The target was a DM2 domain-containing protein, possibly a single domain of it: MKPLPVSPALKKFVGAPEVSRPEAVKKIWDHIKSNNLQNPANKREIRCDDKLKSIFDGKETVGMMEIAELKACGILDKENSHI

The starting antibody Fv, with its heavy chain (HC) and light chain (LC) each numbered sequentially: VH: EVQLVQSGAEVKKPGESLKISCKASGYTFTSHSMGWVRQMPGKGLEWMGIIWPRDSDTRYSPSFQGQVTISADKSISTAYLQWSSLKASDTAMYYCARYKNLAPPSFYWGQGTLVTVSS VL: DIQMTQSPSSLSASVGDRVTITCQASQDDLSFLNWYQQKPGKAPKLLIYDASKLQTGVPSRFSGSGSGTDFTLTISSLQPEDIATYYCQQIDIFAIVTFGQGTKVEIK

None of these binders was made or tested; all structures and binding effects are predictions.

## Variant 1: HC 33

Introducing HC Ser33 to Arg left predicted binding about steady. The serine, in CDR-H1, had hydrogen-bonded to target Glu69 through both backbone and side chain. Arginine formed a salt bridge with that glutamate and lay against target Met65, but the pose moved. HC Trp52, Asp55 and Asp57 lost their contacts with target Arg21, and Asp57 came near the like charge of Glu69. In exchange, HC Asp55 paired with target Lys71 and HC Arg59 hydrogen-bonded to the backbone of target Ala68. Gains and losses apparently cancelled, and the starting design remained the template.

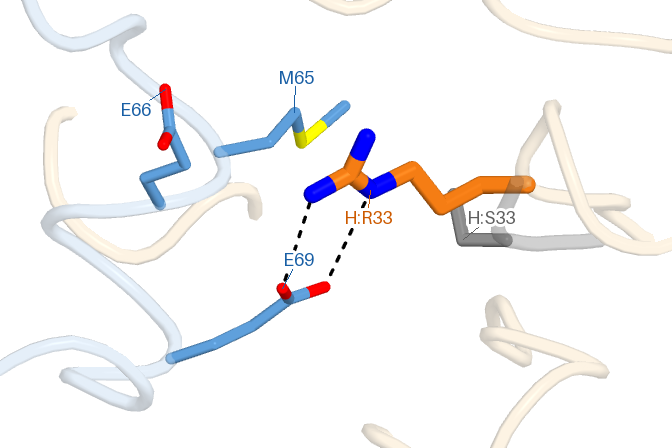
HC Ser33 to Arg near target Met65, Glu66 and Glu69, with the old binder laid onto the new pose; old side chains are gray, new ones orange and target residues blue. These views use one predicted model apiece and draw its polar contacts as dashes; some don't hold up in repeat predictions, and the text doesn't count them.

## Variant 2: HC 31, LC 91

Predicted affinity after HC Ser31 to His and LC Ile91 to Trp stood far below the template's. HC Ser31 had only grazed target Glu69 and Lys71, while LC Ile91, in CDR-L3, had rested on target Met65. The variant could not be placed reliably on the target. A bulky indole may have crowded the methionine, though the histidine could also have been responsible. Neither mutation was kept.

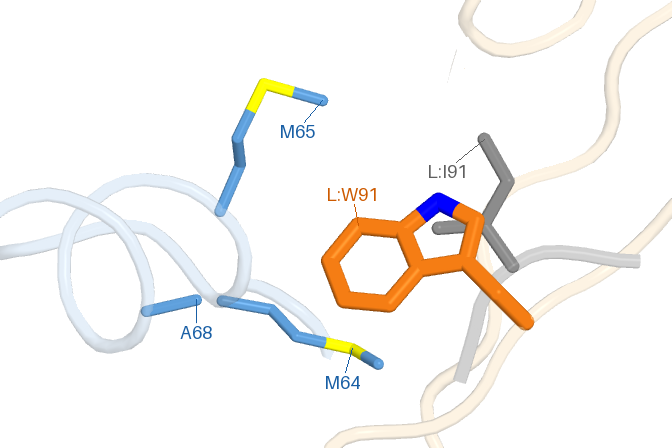
LC Ile91 to Trp beside target Met64, Met65 and Ala68.

## Variant 3: HC 52, LC 31 and 92

Next came HC Trp52 to Gln, LC Ser31 to Ile and LC Asp92 to Asn, which together hardly changed predicted binding. The tryptophan had packed against target Arg21 and Glu69 and hydrogen-bonded to the latter; glutamine only brushed target Met65 and Glu69. LC 31 exchanged a backbone hydrogen bond to target Arg44 for packing on target Trp29, and LC 92 stayed peripheral.

In the shifted pose, both salt bridges to target Arg21 were lost, as was a hydrogen bond from HC Ser33 to target Glu69. HC Arg59 now paired with Glu69 and the HC Pro104 backbone bonded to Arg44, perhaps in compensation. The template was unchanged.

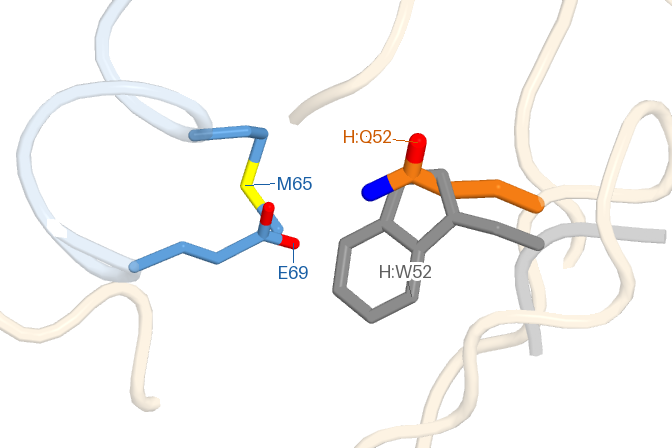
HC Trp52 to Gln near target Met65 and Glu69, with the old binder laid onto the new pose.

## Variant 4: HC 57

Computed for HC Asp57 to Glu: essentially unaltered binding. The longer CDR-H2 side chain kept the salt bridge with target Arg21 and packed against that arginine instead of target Leu4. Either acid seemed able to supply the charge, and aspartate stayed.

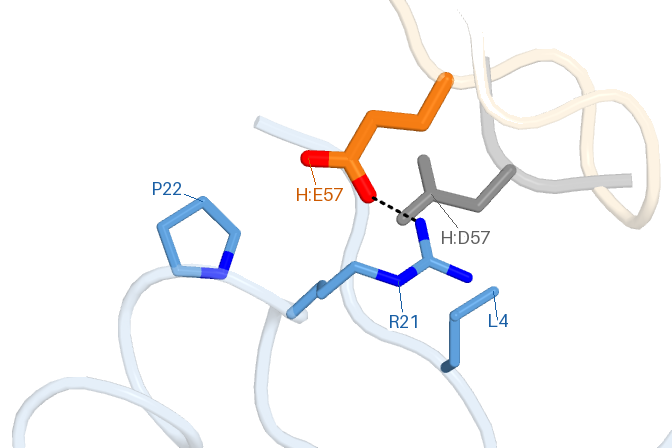
HC Asp57 to Glu among target Leu4, Arg21 and Pro22.

## Variant 5: HC 33 and 99, LC 50

HC Ser33 to Asp, HC Tyr99 to Ser and LC Asp50 to Asn gave what was predicted to be a much worse binder. No trustworthy pose emerged, but each mutation threatened an existing contact. Aspartate put a negative charge where serine had bonded to target Glu69, serine removed the CDR-H3 ring lying on target Met65, and asparagine neutralized the partner of target Arg44. Their shares could not be separated, and all were dropped.

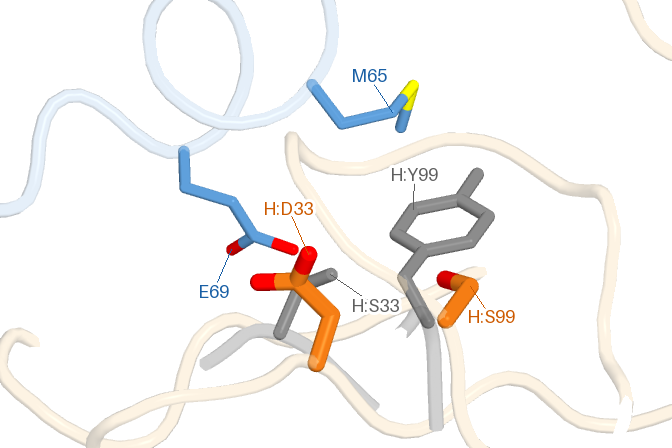
HC Tyr99 to Ser and HC Ser33 to Asp near target Met65 and Glu69, with the variant laid onto the template's pose.

## Variant 6: HC 57, LC 32 and 92

With HC Asp57 to Gln, LC Phe32 to Gln and LC Asp92 to Met, predicted binding suffered badly. The modelled complex was too uncertain to read. Unlike glutamate, glutamine at HC 57 could not offer target Arg21 a counter-charge, and at LC 32 it replaced a ring that had packed on target Arg44 and Met64. Either loss seemed a likelier cause than the mutation at LC 92, which had scarcely reached the target. The template stood.

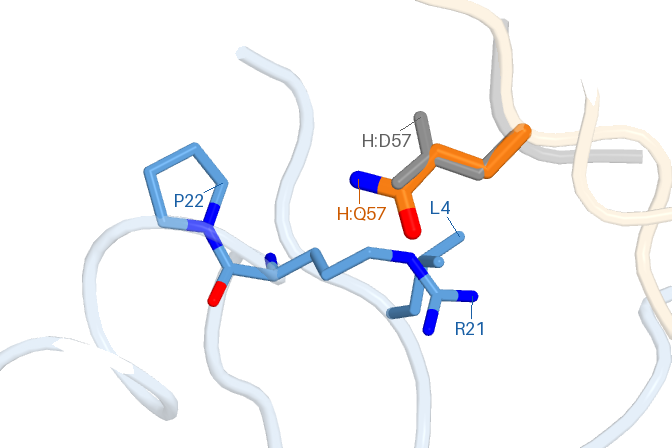
HC Asp57 to Gln near target Leu4, Arg21 and Pro22, with the variant laid onto the template's pose.

## Variant 7: HC 105, LC 93

Introducing HC Pro105 to Gly and LC Ile93 to Lys tightened predicted binding. The proline had only skimmed target Met65, and glycine made no lasting contact. Lysine packed on target Trp29 and Met64 as isoleucine had, presumably through its aliphatic stem, while HC Arg59 lost contact with target Met1. These contacts did not explain the gain, although glycine may have let CDR-H3 settle more easily. This variant became the template.

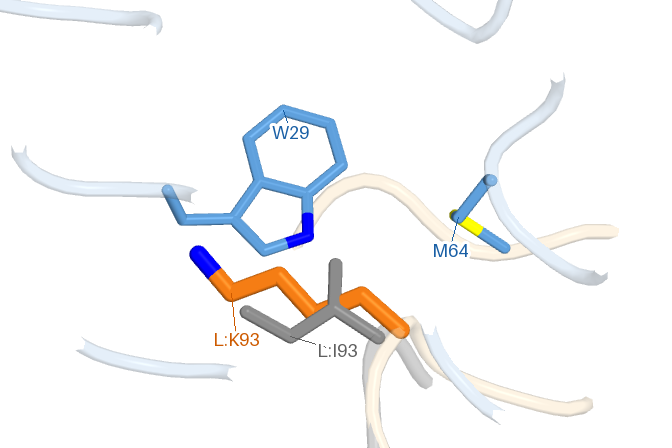
LC Ile93 to Lys against target Trp29 and Met64.

## Variant 8: HC 54, LC 94

After HC Arg54 to Tyr and LC Phe94 to Gly, computed affinity fell well short of the new template's. The arginine had lightly touched target Ile75 and Asp77, and the phenylalanine had covered target Val25. No dependable pose was found. Stripping the side chain from LC 94 plausibly left a hydrophobic patch bare, but the tyrosine may have contributed. Both were discarded.

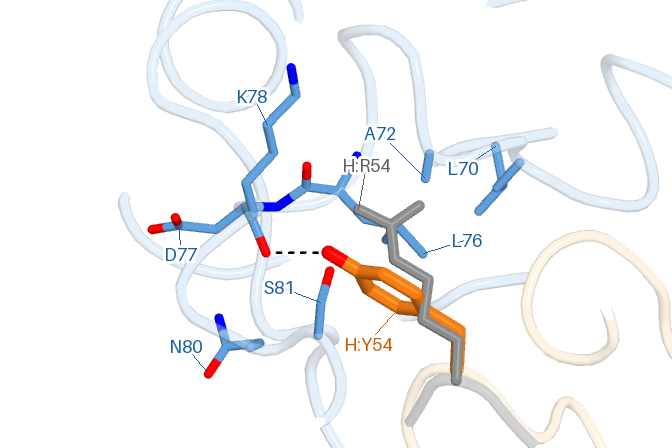
HC Arg54 to Tyr near target Leu70, Ala72, Leu76, Asp77 and Lys78.

## Variant 9: HC 99, LC 91 and 93

The next set was HC Tyr99 to Pro, LC Ile91 to Val and LC Lys93 to Pro. It greatly hurt predicted binding and left the pose unresolved. HC Tyr99 had packed on target Met65 and Glu69, LC Ile91 on Met65, and LC Lys93 on target Trp29 and Met64. All three replacements were smaller, and the prolines may also have distorted both CDR3 loops. None was retained.

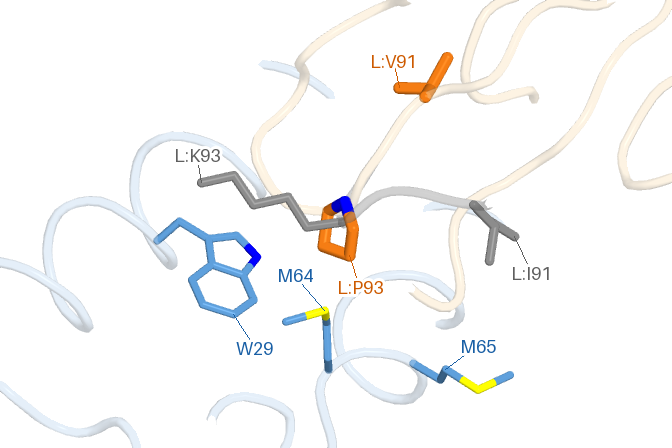
LC Lys93 to Pro and LC Ile91 to Val beside target Trp29, Met64 and Met65.

## Variant 10: LC 94

Computed for LC Phe94 to Leu: much weaker binding. Leucine still touched target Val25. Elsewhere, HC Trp52 lost its hydrogen bond to target Glu69 and HC Asn101 gained one to target Lys71. These modest changes hardly accounted for so large a drop; a broad, flat ring may fit this helix surface better than a branched chain. Phenylalanine stayed.

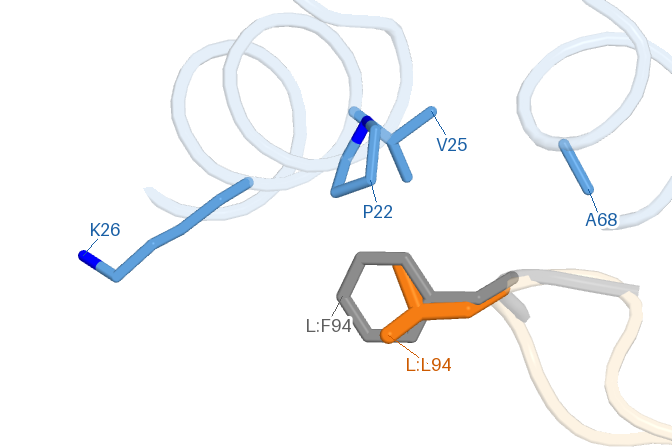
LC Phe94 to Leu near target Pro22, Val25, Lys26 and Ala68.

## Variant 11: HC 33 and 52, LC 94

HC Ser33 to Lys, HC Trp52 to Asp and LC Phe94 to Ile made a probably worse binder, by prediction. Lysine replaced serine's hydrogen bonds to target Glu69 with a salt bridge. Aspartate gave up tryptophan's contacts with target Arg21 and Glu69 to pair with target Lys71, and isoleucine remained on target Val25.

The pose shifted: HC Asp55 switched from Arg21 to Lys71, HC Arg59 approached the like charge of Arg21, and HC Tyr99 left target Met65 and Glu69. The new ion pairs apparently did not repay the lost packing, and the template was kept.

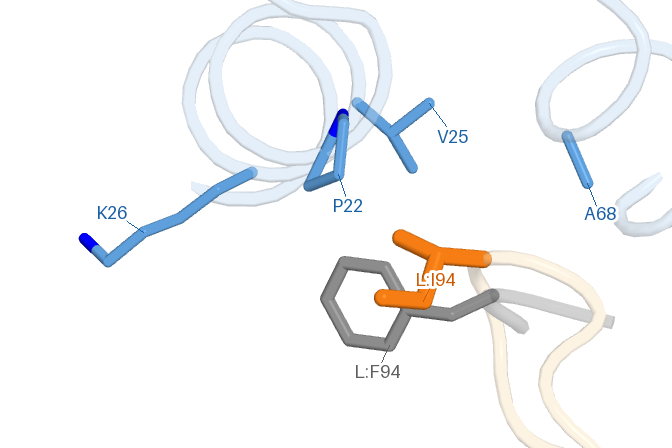
LC Phe94 to Ile near target Pro22, Val25, Lys26 and Ala68.

## Variant 12: HC 33

As for HC Ser33 to Arg, retried on the current template, predicted binding declined. Arginine again traded serine's hydrogen bonds for a salt bridge with target Glu69, and again the pose moved. This time HC Tyr99 lost its packing on target Met65 and Glu69. A long cation here seemed to reach the glutamate only by disturbing other contacts, at a cost that depended on the background. Serine was retained.

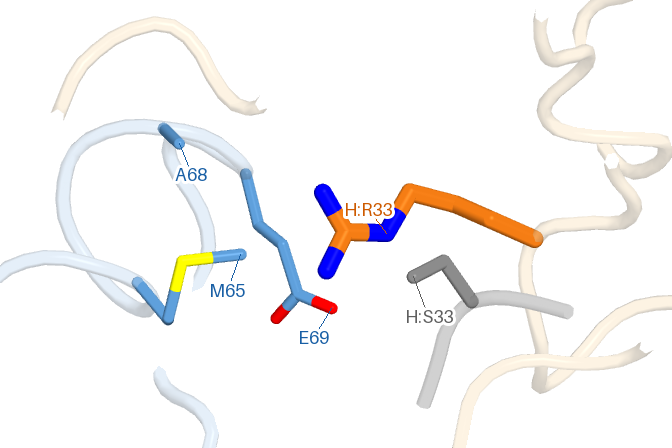
HC Ser33 to Arg near target Met65, Ala68 and Glu69.

## Variant 13: LC 32

Introducing LC Phe32 to Tyr gave tighter predicted binding. The CDR-L1 ring packed on target Arg44, Met64 and Met65 both before and after. The added hydroxyl may suit the partly polar surroundings of the arginine, though it showed no hydrogen bond to the target. HC Asn101 gained one to target Lys71, but it had done so in variant 10 too, so that alone was a poor explanation. The tyrosine entered the template.

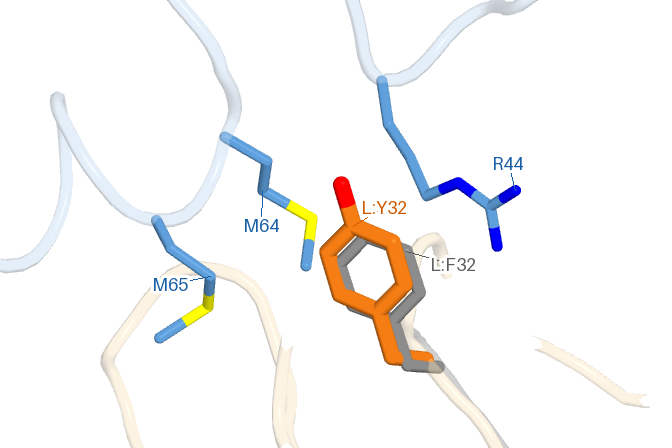
LC Phe32 to Tyr against target Arg44, Met64 and Met65.

## Variant 14: HC 32, LC 31 and 93

Predicted affinity after HC His32 to Ser, LC Ser31 to Arg and LC Lys93 to Ile stood above the template's. The histidine had packed on and hydrogen-bonded to target Lys71, whereas serine merely grazed target Glu69. LC Arg31 preserved the backbone hydrogen bond to target Arg44. Isoleucine at LC 93 kept the packing on target Trp29 and Met64 while removing a positive charge near target Lys33. That relief may have helped, but no mutation was isolated. All three were carried forward.

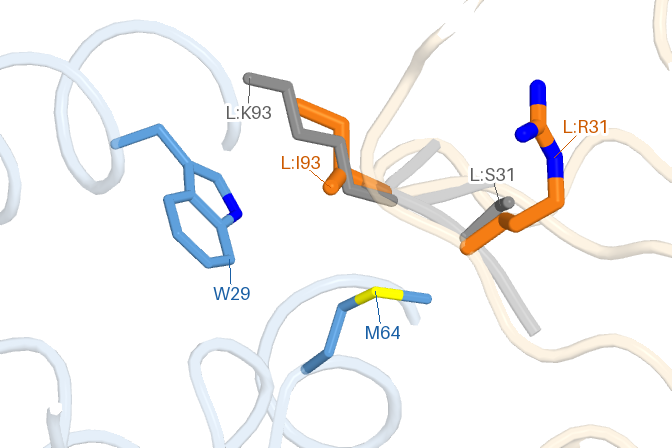
LC Lys93 to Ile and LC Ser31 to Arg near target Trp29 and Met64.

## Variant 15: HC 59, LC 30

The pairing of HC Arg59 to Thr with LC Leu30 to Ser sharply reduced predicted binding. The arginine had lain on target Pro22, and the leucine had nestled among target Trp29, Lys43, Arg44 and Met64. Neither short, polar replacement held a contact, and LC Arg31 lost its backbone bond to Arg44. Lost packing at one or both sites was the likely cause, and the template was left as it was.

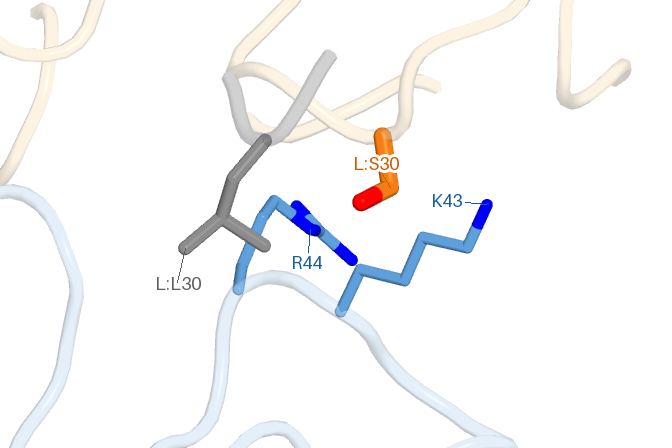
LC Leu30 to Ser near target Lys43 and Arg44, with the old binder laid onto the new pose.

## The resulting design

Variant 14 was the best overall, with a confidently modelled interface and far better predicted binding than the start. It carried HC His32 to Ser, HC Pro105 to Gly, LC Ser31 to Arg and LC Phe32 to Tyr; LC 93 had returned to isoleucine.

Its sequence: VH: EVQLVQSGAEVKKPGESLKISCKASGYTFTSSSMGWVRQMPGKGLEWMGIIWPRDSDTRYSPSFQGQVTISADKSISTAYLQWSSLKASDTAMYYCARYKNLAPGSFYWGQGTLVTVSS VL: DIQMTQSPSSLSASVGDRVTITCQASQDDLRYLNWYQQKPGKAPKLLIYDASKLQTGVPSRFSGSGSGTDFTLTISSLQPEDIATYYCQQIDIFAIVTFGQGTKVEIK

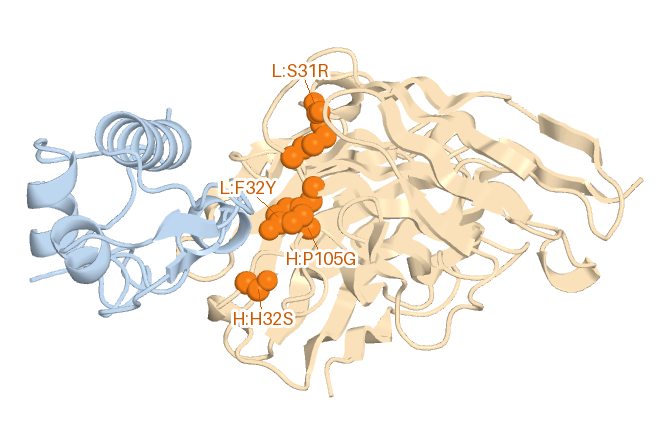
The whole final complex, with the target pale blue, the binder pale orange and side chains that differ from the start as orange spheres.

## What this target wanted

The predictions favored hydrophobic cover over target Trp29, Met64 and Met65, supplied by LC Leu30, Ile91 and Ile93 and the rings of LC Tyr32 and HC Tyr99. Tyrosine outperformed phenylalanine at LC 32, while LC 94 favored phenylalanine over target Pro22 and Val25, with HC Arg59 also resting on Pro22.

Around that patch, the models favored acids opposite the target's arginines: HC Asp55 and either acid at HC 57 for Arg21, with HC Trp52 packed alongside, and LC Asp50 for Arg44, which the LC 31 backbone also held. Target Glu69 was well served by a small hydrogen-bonding serine at HC 33. HC Arg54 lay along target Ile75 to Lys78.

The predictions argued against losing the ring at LC 94 and against long cations at HC 33, which moved the pose without benefit. On evidence from combined mutations only, they also disfavored shrinking the packing residues, neutralizing the acids, and placing tryptophan at LC 91, an acid at HC 33, or proline at HC 99 or LC 93.